Side-chain replacements in a nanobody designed against a DUF488 domain-containing protein

The target was a DUF488 domain-containing protein from Ktedonobacterales.

Target sequence: MSGRVYLLGYAAPGAAGQLEQWMADTSVVLVDIRLAARSRWMREWNKGWLVKRWGDRYVHESRLGNVNYQDRRQPIAICDLPGGLAVVTDLLSQDRSVVLLCACADESLCHRRVVAEALASLET

Starting nanobody, numbered sequentially rather than by an antibody scheme: QVQLQESGGGLVQAGGSLRLSCAASRSFGIIASTNWYRQPPGMQRELVATIKYLGSTNYADSVKGRFTISRDRARNTVYLQMNSLKPEDTGVYYCNARELENTLGNYKDYWGQGTQVTVSS

All complex structures were computed, and effects on binding were inferred from them rather than measured.

The first trial changed threonine 103 to arginine in CDR3, where the threonine had no consistent contact with the target. With this replacement, the binder was expected to bind much less tightly. No reliable binding pose emerged. Lost contacts could not explain this, although a long, charged side chain may have disturbed the loop.

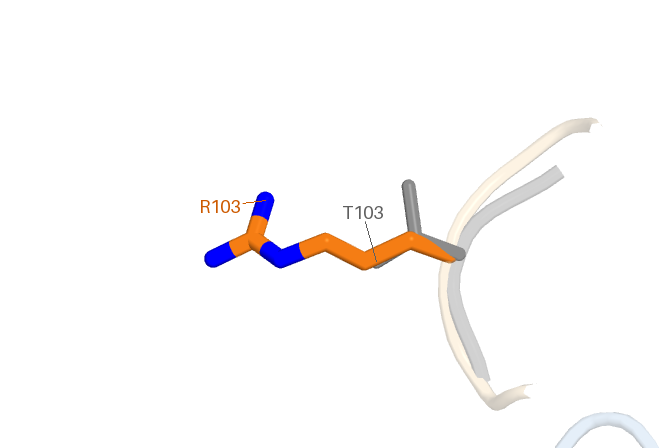
Threonine 103 to arginine, with no target residue close enough to draw; close-ups show the old side chain in gray, the new in orange and target residues in blue. Dashes in these pictures mark polar contacts in a single prediction; the text goes by what most predictions agree on, which may be fewer bonds.

Trial 2 changed tyrosine 107 to leucine, at a CDR3 position that only grazed the target's Ser121. The variant showed greatly reduced predicted binding and could not be placed on the target with confidence. So slight a contact hardly accounted for the loss; the ring may instead have supported the loop's shape.

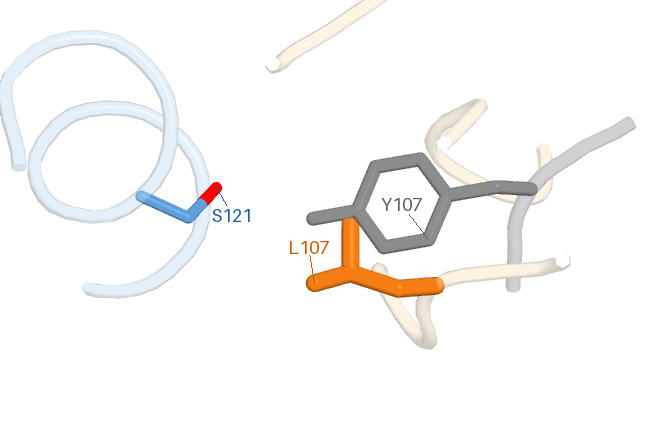
Tyrosine 107 to leucine, with target Ser121.

Trial 3 changed asparagine 102 to glycine in CDR3. The asparagine hydrogen-bonded to the backbone of the target's Ile78, Cys79 and Leu81 and lay against its Asp80. Against the parent sequence, the glycine variant likely lost heavily on predicted binding. Its pose was uncertain, plausibly because the amide that anchored CDR3 to the target's main chain was gone.

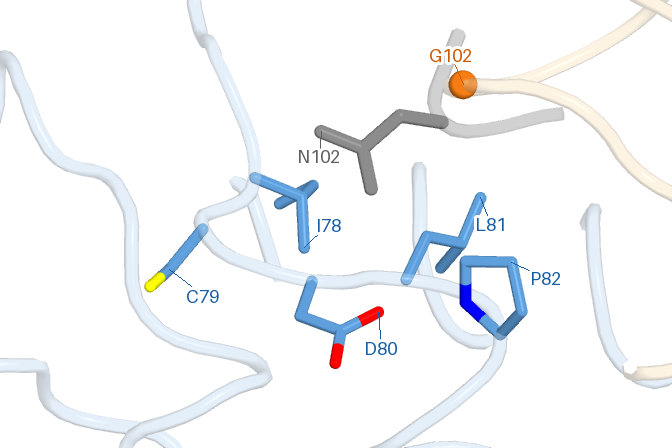
Asparagine 102 to glycine, overlaid on the parent pose, with target Ile78 through Pro82.

Trial 4 changed the same backbone-bonding residue, asparagine 102, to tryptophan. The binder was again expected to bind far less tightly, and no dependable complex was obtained. Adding bulk served no better than removing it, which suggested that the site required the compact amide, able both to donate and to accept hydrogen bonds.

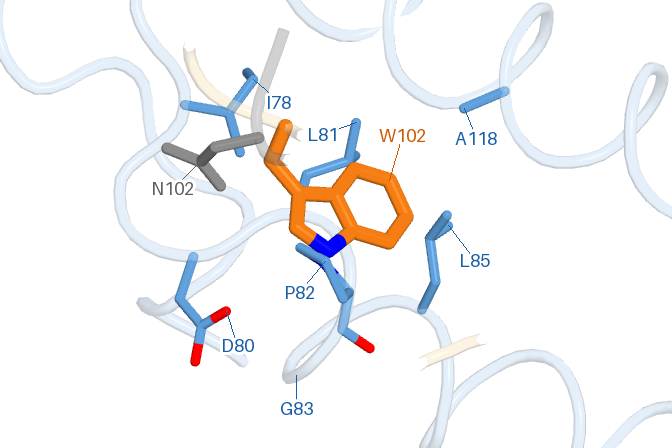
Tryptophan in place of asparagine 102, overlaid on the parent pose, near target Ile78, Asp80, Leu81, Pro82 and Leu85.

Trial 5 combined alanine 32 to arginine in CDR1 with tyrosine 53 to threonine in CDR2. The alanine brushed the target's Leu122, while the tyrosine rested on its Thr89 and Leu122. The double variant showed sharply reduced predicted binding, without a credible pose. A charge beside the target leucine or loss of the ring covering it could have been responsible, but the effects were not separable.

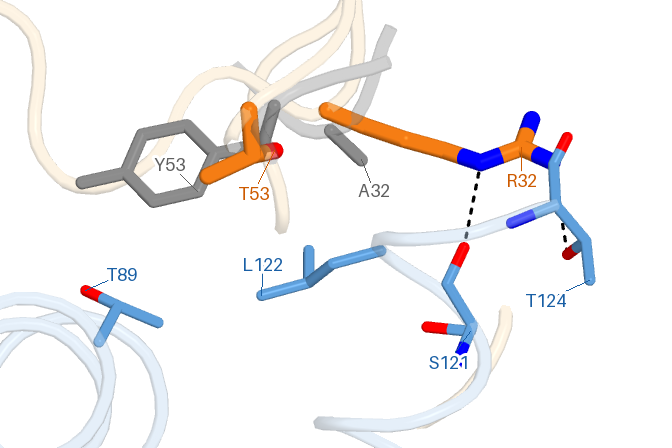
Alanine 32 to arginine and tyrosine 53 to threonine, with target Thr89, Ser121, Leu122 and Thr124.

Trial 6 paired isoleucine 30 to arginine in CDR1 with leucine 54 to methionine in CDR2. The isoleucine contacted the target's Pro82, Leu85 and Leu122. The leucine lay against target Met1, Thr89, Leu122 and Glu123 and shared a main-chain hydrogen bond with Leu122. Relative to the parent sequence, the pair likely lost by a wide margin on predicted binding. The binder's placement became unreliable. Arginine seemed poorly suited to a nonpolar patch, though the flexible methionine may also have contributed.

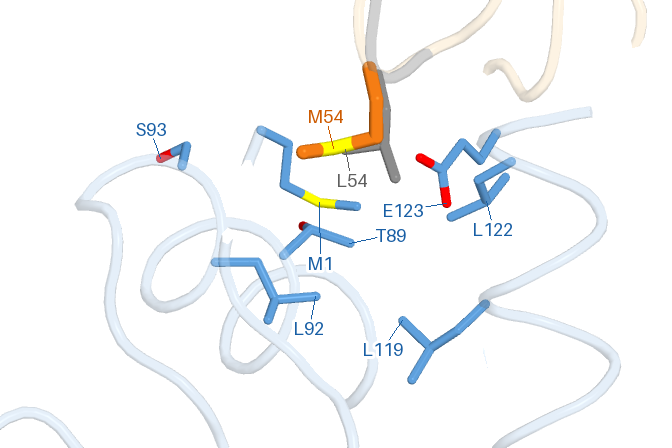
Leucine 54 to methionine, overlaid on the parent pose, with target Met1, Thr89, Leu92, Leu122 and Glu123.

Trial 7 changed leucine 104 to histidine, at a CDR3 position that sat on Val114, Glu117 and Ala118 of a target helix. With histidine, the binder was expected to bind much more weakly. The model gave no trustworthy pose, perhaps because a polar ring was a poor match for the valine and alanine surface.

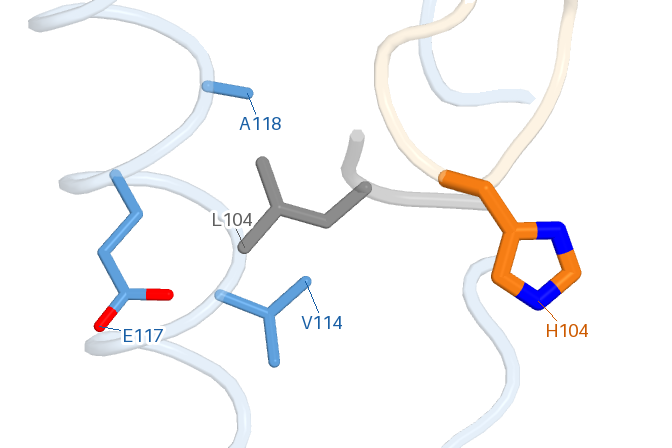
Leucine 104 to histidine, with target Val114, Glu117 and Ala118.

Trial 8 changed leucine 54 to phenylalanine, at the CDR2 position contacting the target's Met1, Thr89, Leu122 and Glu123. The variant showed greatly improved predicted binding. Phenylalanine kept those contacts and the main-chain bond to target Leu122, and also reached target Leu92. Elsewhere, the binder's Tyr53 gained a hydrogen bond to target Thr89, while its Asn102 lost the bond to target Cys79. The larger, flat ring probably filled the mostly nonpolar space between the target helices more completely. This variant became the parent sequence.

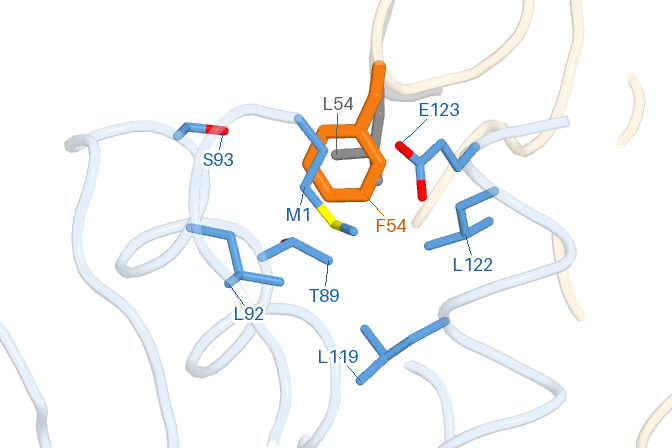
Leucine 54 to phenylalanine, with target Met1, Thr89, Leu92, Leu119, Leu122 and Glu123.

Trial 9 changed asparagine 102 to valine. The asparagine now bonded to the backbone of target Ile78 and Leu81 and still touched target Asp80. Against the new parent sequence, valine likely lost heavily on predicted binding, and no convincing pose remained. Valine is close to asparagine in size but cannot hydrogen-bond through its side chain, so size alone appeared insufficient.

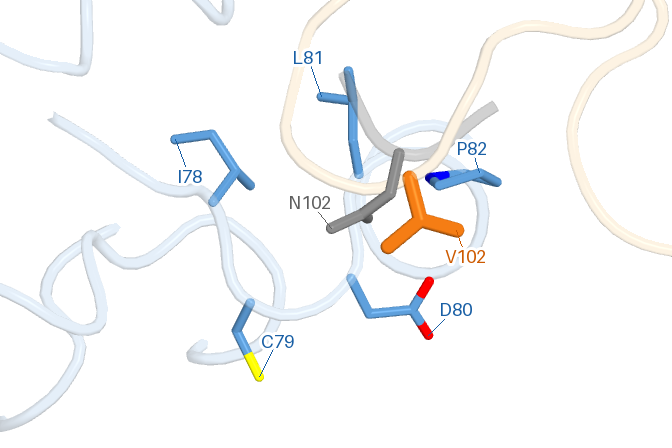
Asparagine 102 to valine, with target Ile78 through Pro82.

Trial 10 combined asparagine 102 to leucine with leucine 104 to arginine, altering the residues that met the target's Ile78 to Leu81 loop and its Val114, Glu117 and Ala118, respectively. With both replacements, the binder was expected to bind far less tightly. The complex could not be modelled confidently. Loss of the amide or a charge on the valine and alanine surface might each have sufficed, and the nearby target Glu117 offered no apparent rescue.

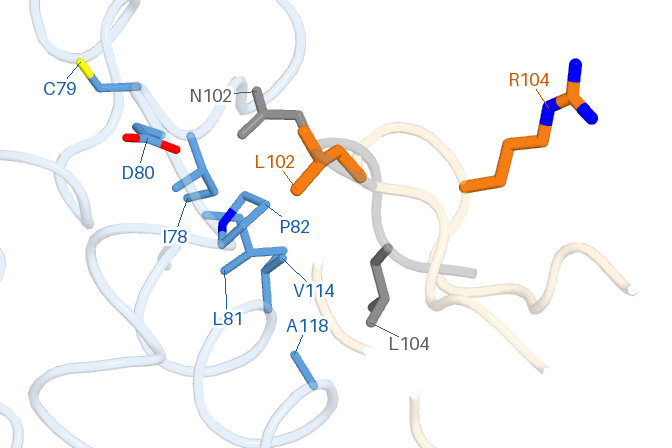
Asparagine 102 to leucine and leucine 104 to arginine, with target Ile78 through Pro82, Val114 and Ala118.

Trial 11 changed isoleucine 30 to tyrosine. In this parent sequence the isoleucine nestled against the target's Pro82, Ala86 and Leu122. The variant showed much poorer predicted binding and had no well-defined pose. The patch probably favored a compact aliphatic group over a longer ring with a polar tip.

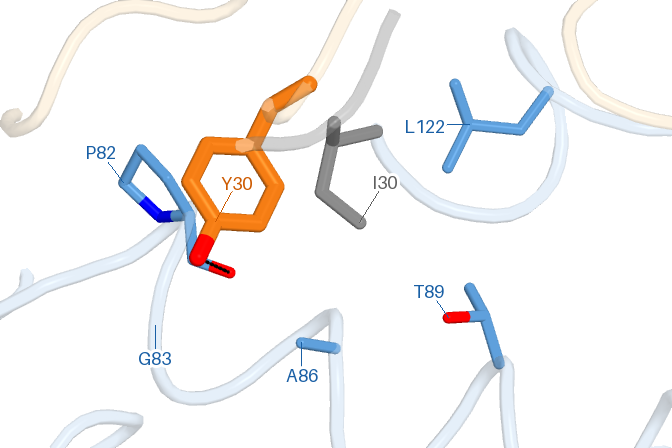
Isoleucine 30 to tyrosine, with target Pro82, Gly83, Ala86, Thr89 and Leu122.

Trial 12 paired lysine 52 to tyrosine with phenylalanine 54 to tyrosine, both in CDR2. The lysine bonded to the backbone of target Ser121 and touched target Thr124, while the phenylalanine contacted target Met1, Thr89, Leu92, Leu122 and Glu123. Compared with the parent sequence, the pair likely lost on predicted binding, though a pose was retained. The binder's Tyr52 lay against target Glu123 and Thr124 and bonded to the Thr124 backbone instead of Ser121. Its Tyr54 kept the phenylalanine's contacts except target Leu92. Either the shifted bond or a hydroxyl in nonpolar surroundings could have explained the decline.

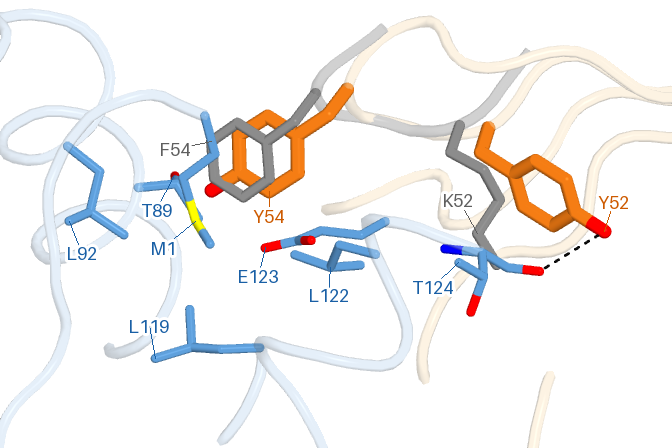
Lysine 52 and phenylalanine 54 each changed to tyrosine, with target Met1, Thr89, Leu92, Leu122, Glu123 and Thr124.

Trial 13 combined leucine 104 to serine with asparagine 106 to serine in CDR3. The leucine covered target Val114, Glu117 and Ala118, whereas the asparagine had no lasting target contact. With the two serines, the binder was expected to bind much less tightly, and its position on the target was unresolved. Uncovering the helix surface was the simpler explanation, although an effect of position 106 on the loop could not be excluded.

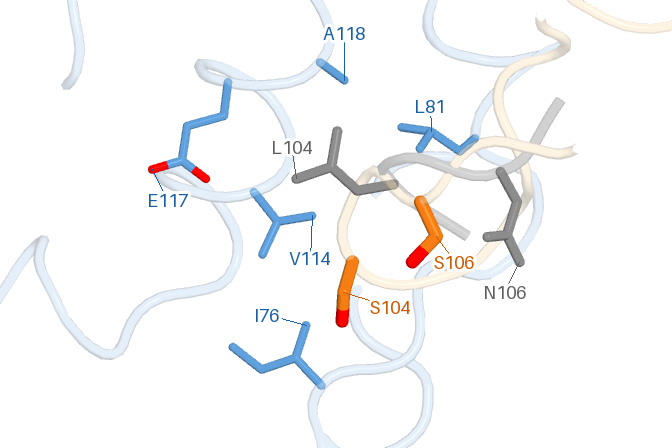
Leucine 104 and asparagine 106 each changed to serine, with target Ile76, Leu81, Val114, Glu117 and Ala118.

Trial 14 changed lysine 52 to histidine and phenylalanine 54 to serine, again replacing the residue bonded to target Ser121 and the ring lying between target Thr89 and Leu122. The variant showed greatly reduced predicted binding. The binder's His52 touched target Thr124 and bonded to its backbone, while Ser54 retained only target Glu123 and lost the main-chain bond to Leu122. The binder's Ile30 also left target Ala86, and its Ser56 lost a bond to the target Glu123 backbone. Emptying the ring's site plausibly loosened the neighboring contacts, though the histidine may have shared responsibility.

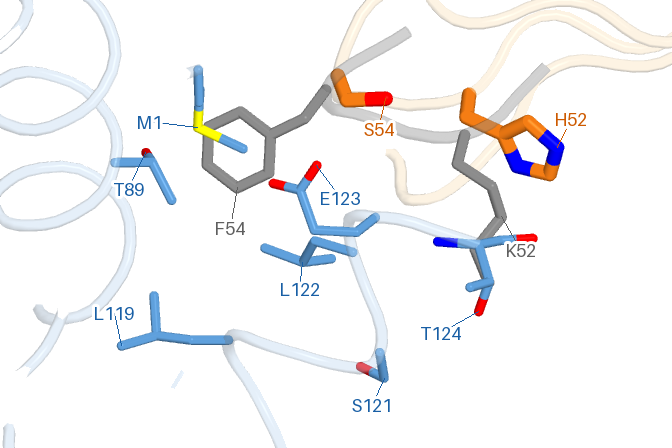
Lysine 52 to histidine and phenylalanine 54 to serine, with target Met1, Thr89 and Ser121 through Thr124.

Trial 15 paired serine 56 to arginine in CDR2 with leucine 100 to methionine in CDR3. The serine hydrogen-bonded to the backbone of target Glu123, and the leucine touched only target Leu81. Against the parent sequence, the pair likely won on predicted binding. The binder's Arg56 gave up the hydrogen bond and merely skimmed target Glu123 and Thr124, whereas its Met100 reached target Leu81, Leu85 and Leu122. A longer, flexible side chain spanning these leucines was a plausible source of the gain, but neither replacement was tested alone. Both were carried into the new parent sequence.

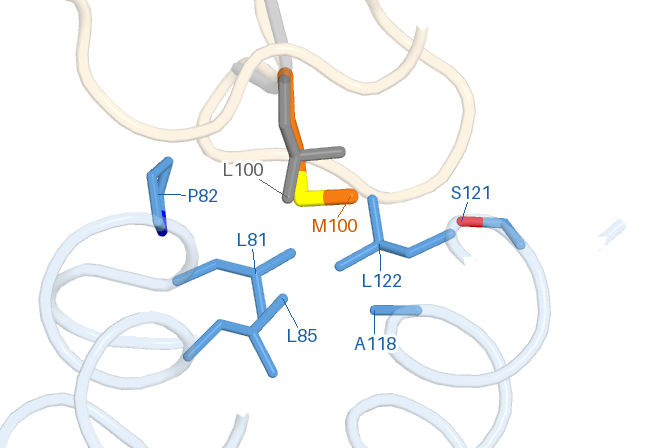
Leucine 100 to methionine, with target Leu81, Pro82, Leu85, Ala118, Ser121 and Leu122.

Trial 16 combined phenylalanine 54 to glycine with asparagine 102 to serine. In the current parent sequence, the ring contacted target Thr89, Leu122 and Glu123, and the asparagine bonded to the backbone of target Ile78 and Leu81. With these replacements, the binder was expected to bind far more weakly, and no reliable pose was found. Glycine removed the packing, and serine was probably too short to reproduce the amide's bonds, but their shares of the loss were unknown.

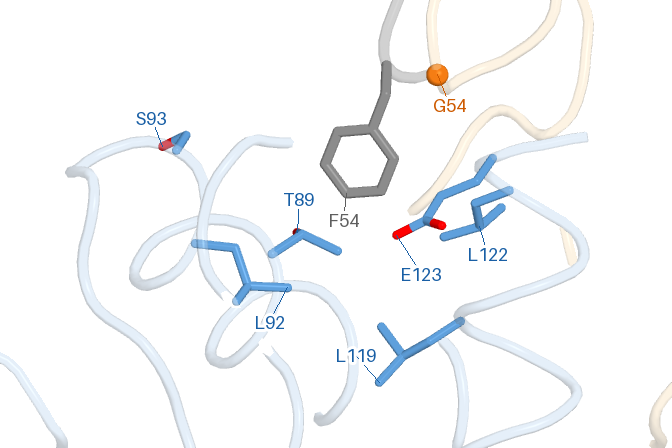
Phenylalanine 54 to glycine, with target Thr89, Leu92, Ser93, Leu119, Leu122 and Glu123.

Trial 17 paired tyrosine 53 to isoleucine with threonine 103 to arginine. The tyrosine rested on target Thr89 and Leu122 and hydrogen-bonded to Thr89, while the threonine still had no regular partner. The variant showed severely reduced predicted binding and could not be positioned confidently. The same arginine had abolished a clear pose in the first trial, so this result said little about the isoleucine.

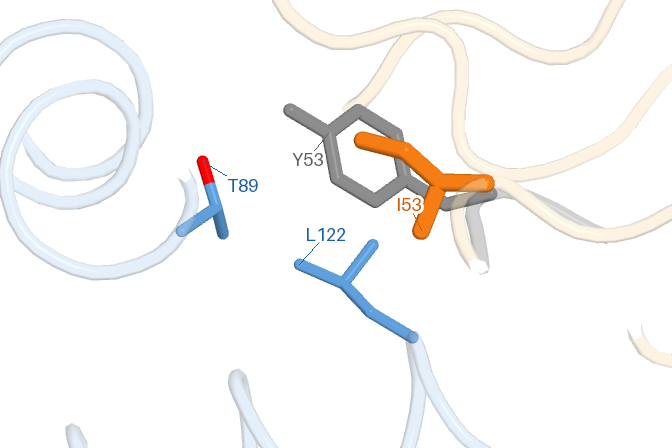
Tyrosine 53 to isoleucine, with target Thr89 and Leu122.

Trial 18 changed tyrosine 53 to isoleucine alone, isolating the residue that contacted target Thr89 and Leu122. Against the parent sequence, it likely lost heavily on predicted binding. A pose survived, in which the binder's Ile53 touched target Leu122 but no longer met Thr89. The binder's Lys52 shifted its backbone bond from target Ser121 to Thr124, and its Leu104 lost target Val114. New contacts of binder Ile30 with target Leu85 and binder Asn102 with target Pro82 did not compensate. The site appeared to need tyrosine's reach, and perhaps its hydroxyl, rather than hydrophobicity alone.

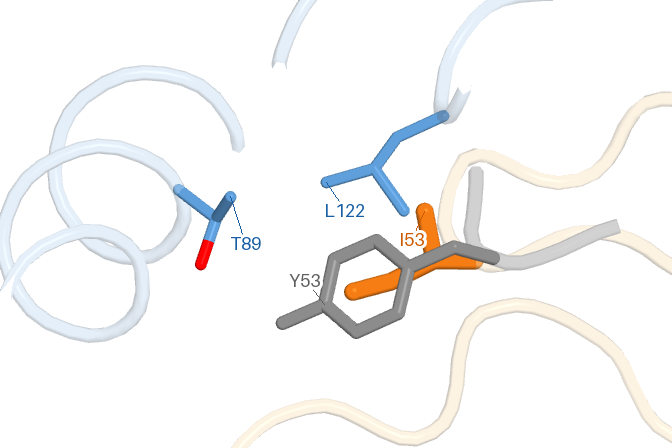
The single replacement of tyrosine 53 by isoleucine, with target Thr89 and Leu122.

The best design overall came from trial 15 and carried leucine 54 to phenylalanine, serine 56 to arginine and leucine 100 to methionine. It was predicted to bind far better than the starting nanobody, although confidence in its modelled interface was only moderate.

Final sequence: QVQLQESGGGLVQAGGSLRLSCAASRSFGIIASTNWYRQPPGMQRELVATIKYFGRTNYADSVKGRFTISRDRARNTVYLQMNSLKPEDTGVYYCNAREMENTLGNYKDYWGQGTQVTVSS

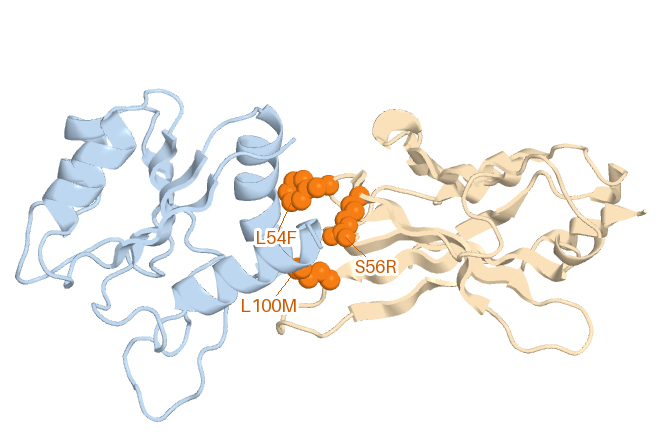
The final complex, with the target in pale blue, the binder in pale orange and side chains that differ from the start as orange spheres.

Taken together, the predictions favored nonpolar coverage of the target helices around Leu122, flanked by hydrogen bonds to the target backbone. On the binder, they favored phenylalanine at 54 against target Thr89, Leu122 and Glu123, and tyrosine at 53 to cover and bond to target Thr89. Compact aliphatic side chains suited position 30, on target Pro82, Ala86 and Leu122, and position 104, on target Val114, Glu117 and Ala118. Asparagine at 102 anchored CDR3 to the backbone of target Ile78 and Leu81, and every variant lacking it fared much worse in the predictions. Methionine at 100 across the target leucines was favored only in company with arginine at 56, and the case for lysine at 52, bonded to target Ser121, likewise rested on paired replacements.

The predictions disfavored polar or charged groups on the nonpolar patches, smaller side chains at binder positions 53 and 54, and any substitute tried for the amide at 102. They also argued against treating the binder's Thr103 and Tyr107 as free to vary merely because they scarcely met the target.